# Substitutions in a minibinder against MraZ

The target was the transcriptional regulator MraZ from Bacillota.

Target sequence: MFMGEFNHTIDVKGRLIIPSRFREELGQEFVMTKGLDGCLFVFPQNEWESFQGKLKTLPLINKDARKFSRFFMAGAAPCEMDKQGRTLIPATLREFAQMKKEVVLTGMADRIEIWSKEKWIENNSYEDMDDIAASMQELGLSI

Starting binder sequence: SETRELARAIARILTGRIQAYFAKPSLSPEDVETIRSRIDLLGLARPYRAAAAFLRERLERRLNQ

In silico complex, binder last:
């Protein structure tokens, strides 16, 4: 289970130190893809396979469901950790997430999320009870 | 943004489909796995994590009946 928040930087080659607390569970080979809200998702290999299985439960006759699945599948890249615990973030994924130098890694139970620092601050400013209530009402759910 | 709009469209689809399962008189083990998978996908986007938690609690209450 991944949890916690870690502030790091990416180097000029686009490499990032994986927090030591994440390394054993993540493994030497893993998958990085586009995330929602402008971050990256990072999955251990077994969790990537589980995630693909969940995507298969979507109603594929629906074009938005196919587009959603394609969003993650087309962006996916196999990655590996070097002896110093670094991984290369592919250039296309760095562009998608608008990464500069400072990044935030967060544990999200079955995955790691990597955010640009700017996007992390921006996204955290929208998590309050009013936003939660609006989302619940949007979906027709009552609390 | 285009990603946020897609996430919203998917959230509506997932919620409607999950609620349809709750209308069934009983849930098979396969039904339960499908519901759990869809709840997990719903919670991928930060705005819908509370909705995913709500539906997860509702599923647990149903299974404890």
């Amino acid at each position: 289970m991944f949890m916690g928040e870690f502030n790091h930087t990416i180097d000029v080659k686009g490499r990032l130190i994986i927090p030591s607390r994440f390394r054993e569970e993540l493994g030497q080979e893993f998958v990085m893809t586009k995330g929602l809200d402008g971050c990256l998702f990072v999955f251990p290999q077994n969790e990537w396979e589980s995630f693909q299985g969940k995507l298969k439960t979507l109603p594929l006759i629906n074009k938005d469901a196919r587009k959603f699945s394609r969003f993650f599948m087309a962006g996916a890249a196999p990655c590996e950790m070097d002896k110093q615990g670094r991984t290369l973030i592919p250039a296309t994924l760095r562009e998608f997430a608008q990464m500069k130098k400072e990044v935030v890694l967060t544990g999200m139970a079955d995955r790691i999320e990597i955010w640009s620092k700017e996007k992390w601050i921006e996204n955290n400013s929208y998590e309050d009870m009013d936003d939660i209530a609006a989302s619940m009402q949007e979906l027709g759910l009552s609390i | 943004s285009e990603t946020r709009e897609l996430a919203r469209a998917i959230a509506r689809i997932l919620t409607g489909r999950i609620q349809a399962y709750f209308a069934k008189p009983s849930l098979s083990p396969e039904d339960v796995e499908t519901i759990r998978s869809r709840i997990d996908l719903l919670g991928l986007a930060r705005p819908y994590r509370a909705a995913a938690a709500f539906l997860r609690e509702r599923l647990e209450r149903r299974l404890n009946q």

All structures and effects on binding described here were computed predictions, not laboratory measurements.

## I10→G and Y48→F

Binder I10 rested against target D64, A65 and F68, while binder Y48 touched target S135 and L139 and hydrogen-bonded to E138. I'd call I10→G with Y48→F a loser for predicted binding, so the starting design remained the reference, the best design so far.

G10 only grazed target F68, and F48 kept its packing without the hydrogen bond. Glycine may have destabilized the first helix, but neither substitution was tested alone.

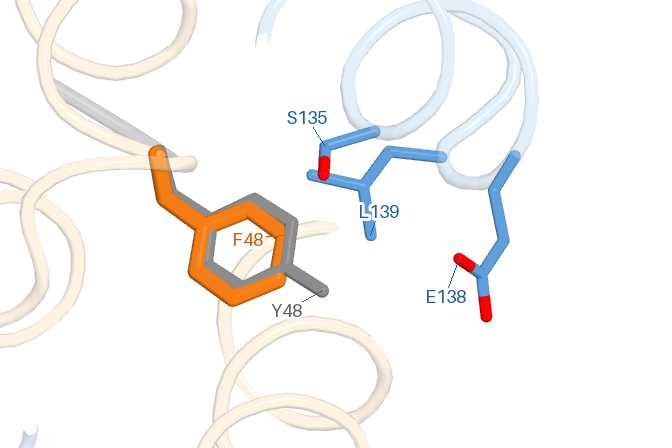
Y48→F beside target S135, E138 and L139, with the old side chain gray, the new one orange and target residues blue. Only one of the repeated predictions is pictured each time, with dashes for its possible hydrogen bonds; some don't hold up in repeat predictions, and the text doesn't count them.

## L44→E and R49→K

Binder L44 sat among target F41, F51 and F72; binder R49 touched target M108 and paired with E113, close to R111. In the presence of L44→E and R49→K, modelled binding appeared greatly diminished.

E44 formed salt bridges with target K54 and R111 but kept only F51 of the three rings, and K49 lost its salt bridge. The new ion pairs probably could not repay the cost of placing a charge in an aromatic pocket.

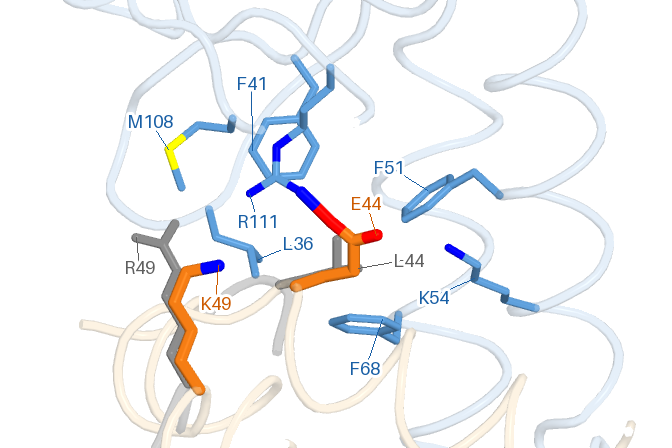
L44→E and R49→K near target F41, F51, K54, M108 and R111.

## I13→V and F54→V

Binder I13 touched target P59, and binder F54, in the third helix, lay against target M136 and L141. Under I13→V and F54→V, the predicted interaction was favored, and this mutant became the reference.

V13 met target N62, V54 retained target M136, and binder L6 and L41 gained contacts with target F71 and F68, respectively. The helices may have settled more snugly, though neither valine could be credited individually.

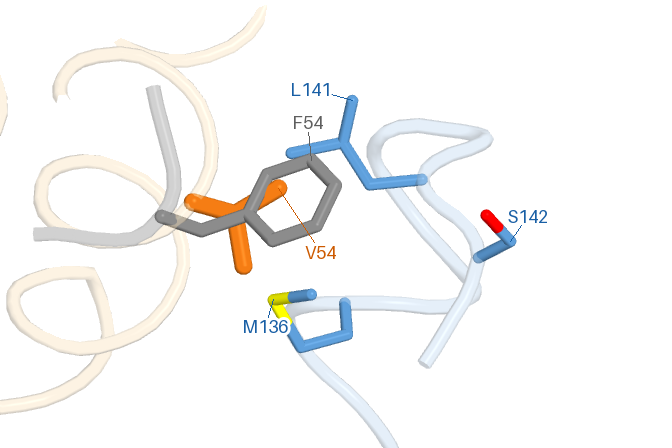
F54→V beside target M136, L141 and S142.

## R17→P, D40→P, L41→F and P47→K

Binder R17 touched target P59, D40 paired with target K54, and L41 nestled among target F51, K54, L55, L58 and F68. Binder P47 skimmed target D37, I132 and S135. When all four substitutions were introduced, what we saw was much looser predicted binding.

Neither new proline held a stable contact, whereas F41 kept the same neighbors and K47 paired with target E138. Proline interrupts helical hydrogen bonding, so distortion of the first two helices was a likely cause.

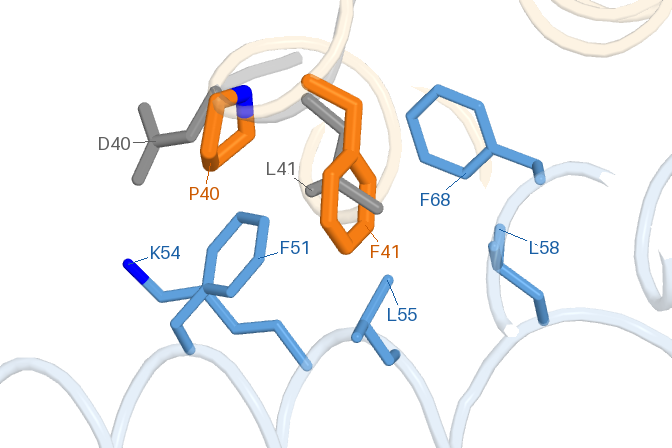
L41→F and D40→P near target F51, K54, L55, L58 and F68.

## L6→N, L14→S, V54→I and R58→M

Binder L6 lay against target K67, F68 and F71. Binder L14 and V54 touched target L58 and M136, respectively, and binder R58 brushed target L141. The model's output for these substitutions was severely impaired binding.

N6 still met both target rings, S14 lost its contact, I54 made only glancing ones, and M58 reached target I143. Making two interface leucines polar plausibly removed useful hydrophobic packing.

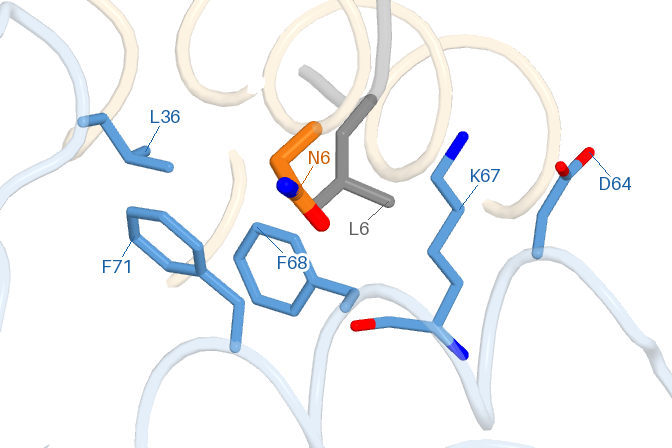
L6→N beside target L36, D64, K67, F68 and F71.

## L6→W, S37→Y, D40→T and R46→G

Binder L6 adjoined target K67, F68 and F71, while binder S37 and D40 both met target K54. Binder R46 hydrogen-bonded to target D37, N123 and N124. With these substitutions on the binder, computed binding was far down against the reference.

The mutant could not be placed reliably, so no contacts explained the loss. Crowding by the two bulky rings was one possibility.

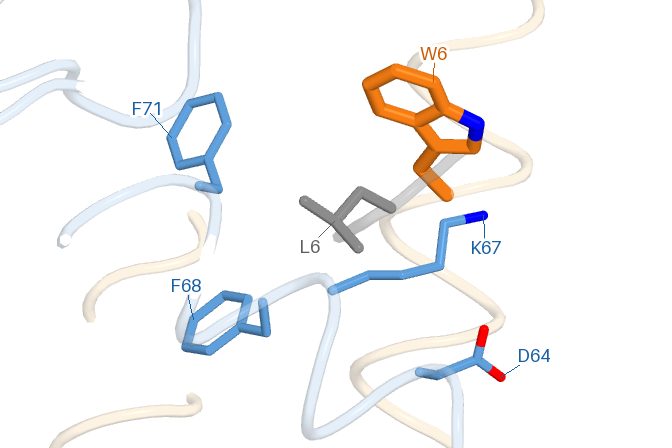
L6→W laid onto the earlier design's pose, near target D64, K67, F68 and F71.

## R38→Q

Binder R38, in the second helix, hydrogen-bonded to the backbone of target T57. I'd call R38→Q a big winner for predicted binding, and it was carried forward into the reference.

Q38 made the same bond, so the contacts did not explain the gain. Perhaps it helped to keep a hydrogen-bond donor while shedding positive charge near a lysine-bearing target helix.

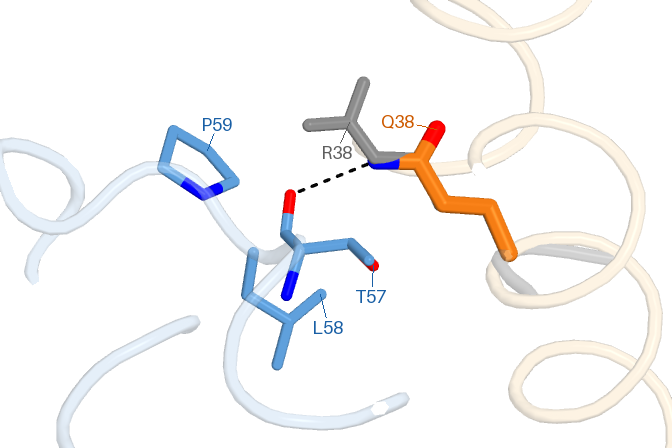
R38→Q beside target T57, L58 and P59.

## P29→R

Binder P29, early in the second helix, had no lasting contact with the target. In the presence of P29→R, modelled binding appeared essentially unaffected, and the reference stood.

R29 found no partner either, probably because it lay too far from the interface. Binder L41 lost contact with target F51 at no evident cost.

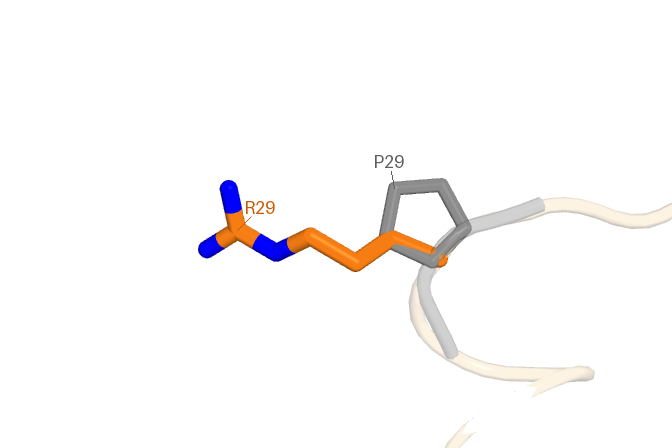
P29→R, with no target residue close enough to be drawn.

## L6→I, L44→R, Y48→H and R49→M

Binder L6 touched target K67 and F68, and L44 occupied the target's phenylalanine pocket. Binder Y48 lay on target S135 and L139, and binder R49 paired with target E113. Under these four substitutions, the predicted interaction was strongly disfavored.

No trustworthy binding arrangement emerged. As with glutamate earlier, a charge at binder position 44 was a reasonable suspect, although the other substitutions could have contributed.

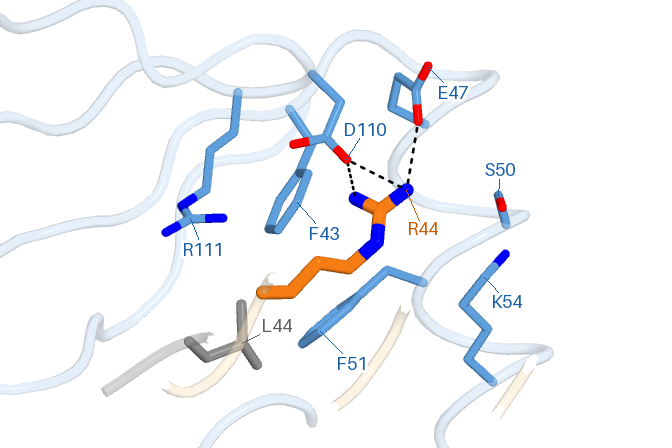
L44→R near target F43, E47, F51, K54, D110 and R111.

## V54→Y

Binder V54 rested on target M136. With V54→Y on the binder, computed binding was about flat against the reference, so valine stayed.

Y54 reached target L141 as well as M136, like the original phenylalanine, while binder L41 lost target F51. The position seemed to accept a ring, suggesting that shrinking it had not alone produced the earlier gain.

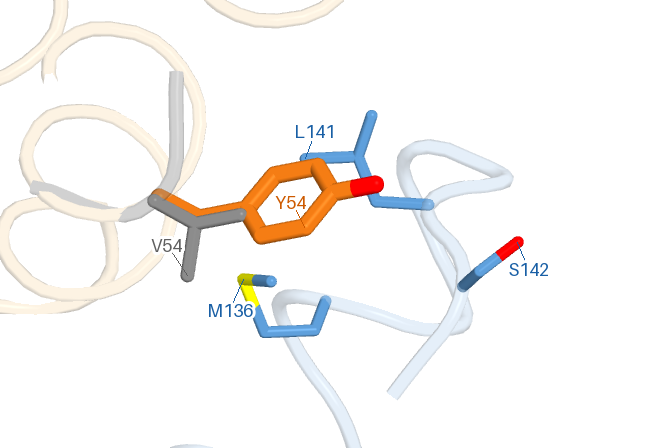
V54→Y beside target M136, L141 and S142.

## S37→A

Binder S37 touched target K54 and T57. I'd call S37→A neutral for predicted binding, and the reference was unchanged.

A37 kept both contacts, so the serine hydroxyl appeared dispensable. The salt bridge from binder R49 to target E113 also disappeared without an apparent penalty.

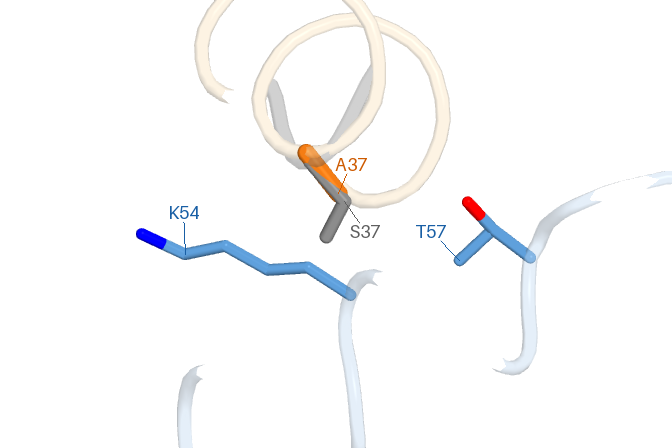
S37→A beside target K54 and T57.

## I10→A, T15→V, S37→A and P47→K

Binder I10 touched target A65 and F68, T15 touched target L139 and L141, and S37 touched target K54 and T57. The backbone of binder P47 hydrogen-bonded to target S135. When these substitutions were introduced, we saw tighter predicted binding, and all four entered the reference.

A10 retained target F68, V15 both target leucines, and A37 target K54, while K47 paired with target E138. Valine may have suited the leucines better than polar threonine, and alanine, unlike glycine, favors helices. Their separate contributions were unresolved.

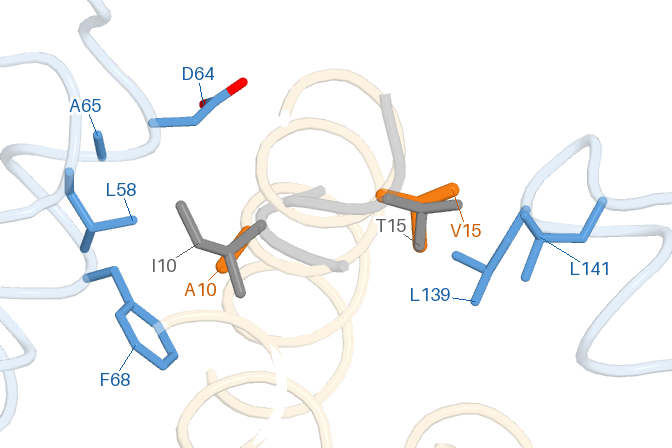
I10→A and T15→V near target A65, F68, L139 and L141.

## A10→I, V13→I, Q38→L and K47→P

Binder A10 touched target F68, and V13 touched target P59 and N62. Binder Q38 bonded to the target's T57 backbone, and binder K47 paired with target E138. The model's output for these three reversions plus Q38→L was impaired binding.

I10 and P47 regained their starting contacts, but I13 only brushed target N62 and L38 only brushed target T57. Leucine's side chain cannot donate a hydrogen bond, which may have compounded the reversal of earlier gains.

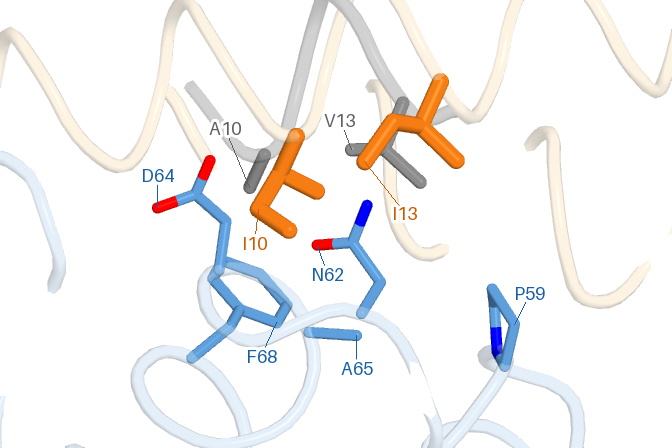
A10→I and V13→I near target P59, N62, D64, A65 and F68.

## K47→A

K47, in the binder's loop, formed a salt bridge with target E138. With K47→A on the binder, computed binding was roughly level with the reference, which kept its lysine.

A47 made a backbone hydrogen bond to target S135 instead. Either that compensated, or the salt bridge had been worth little, as is common for exposed ion pairs.

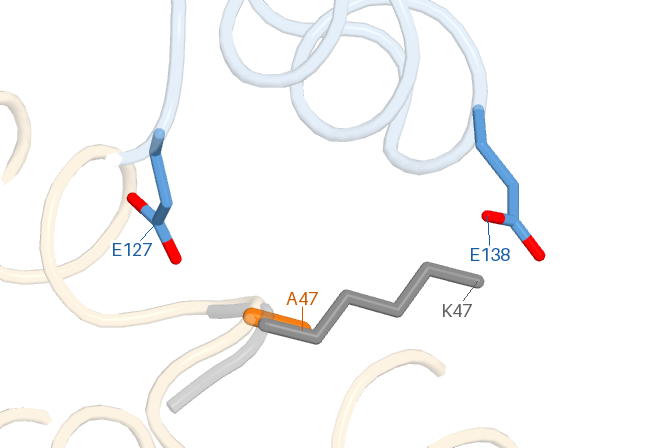
K47→A near target E127 and E138.

## R12→F, D40→Q, L41→W and R49→L

Binder R12 grazed target E138 and L139, and D40 paired with target K54. Binder L41 sat among target F51, K54, L55, L58 and F68, and binder R49 lay near target R111. I'd call this combination a heavy loser for predicted binding.

Its placement was too uncertain to assign contacts. Tryptophan may have overfilled the leucine's space, though the removal of aspartate's charge could also have mattered.

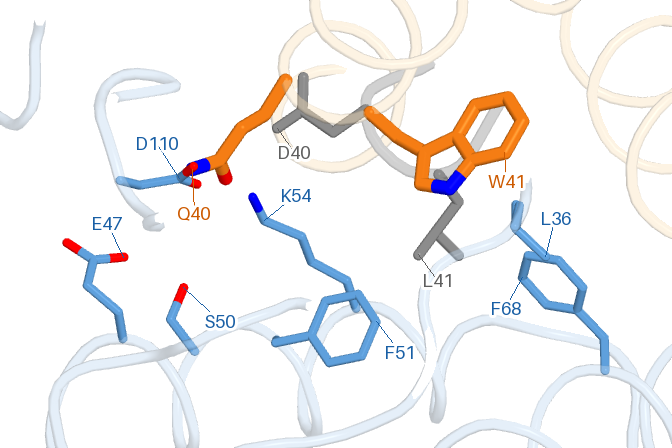
L41→W and D40→Q laid onto the earlier design's pose, near target L36, F51, K54 and F68.

## L6→F

Binder L6 lay against target K67, F68 and F71. In the presence of L6→F, modelled binding appeared sharply diminished, and leucine was retained.

F6 kept those neighbors and added target L36, but binder T3 lost target F71 and binder V13 lost target P59. The larger ring probably nudged the first helix out of position, so an extra local contact did not mean a better fit.

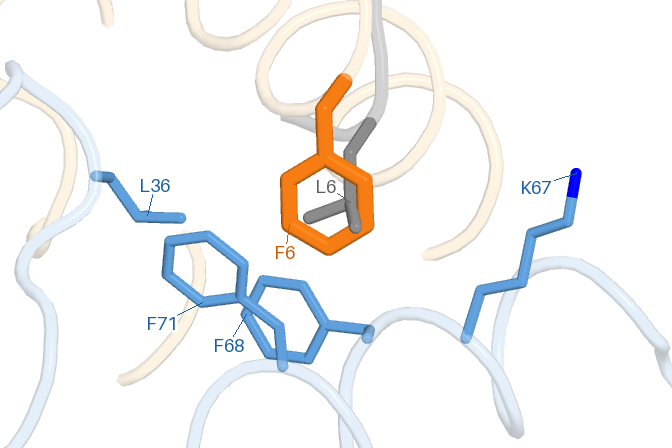
L6→F beside target L36, K67, F68 and F71.

## The final design and what MraZ wanted

The best design combined I10→A, I13→V, T15→V, S37→A, R38→Q, P47→K and F54→V, and its predicted binding was far better than that of the start.

Final binder sequence: SETRELARAAARVLVGRIQAYFAKPSLSPEDVETIRAQIDLLGLARKYRAAAAVLRERLERRLNQ

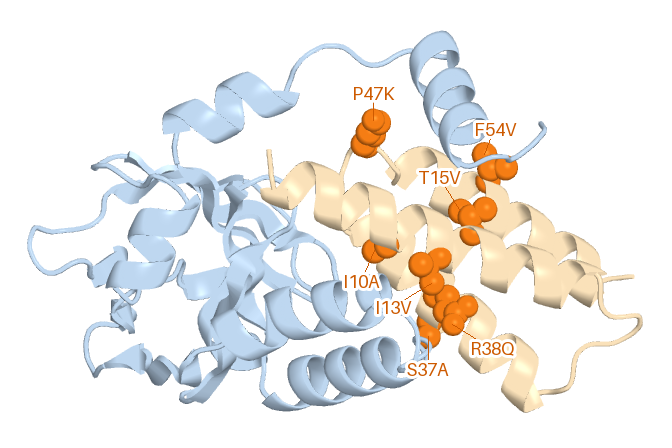
The whole final complex, with the target pale blue, the binder pale orange and side chains that differ from the start as orange spheres.

The predictions favored a hydrophobic face of moderately sized side chains: binder L6 against target F68 and F71, L14 against target L58, L41 against target F51 and L55, and L44 among target F41, F51 and F72. Of these leucines, only L6 was tested alone. Binder A10, V13 and V15 completed that face, each having arrived in a favorable combination.

Among polar positions, the clearest preference was for glutamine at binder position 38, bonded to the target's T57 backbone. Binder D40 kept its pairing with target K54, though its value was never isolated. Binder positions 29, 37, 47 and 54 tolerated the single substitutions tried.

The predictions argued directly against phenylalanine at binder position 6. Less certainly, because the substitutions came in groups, they disfavored a charge at 44, aromatic rings at 41, polar residues at 6 and 14, and new glycines or prolines within the helices.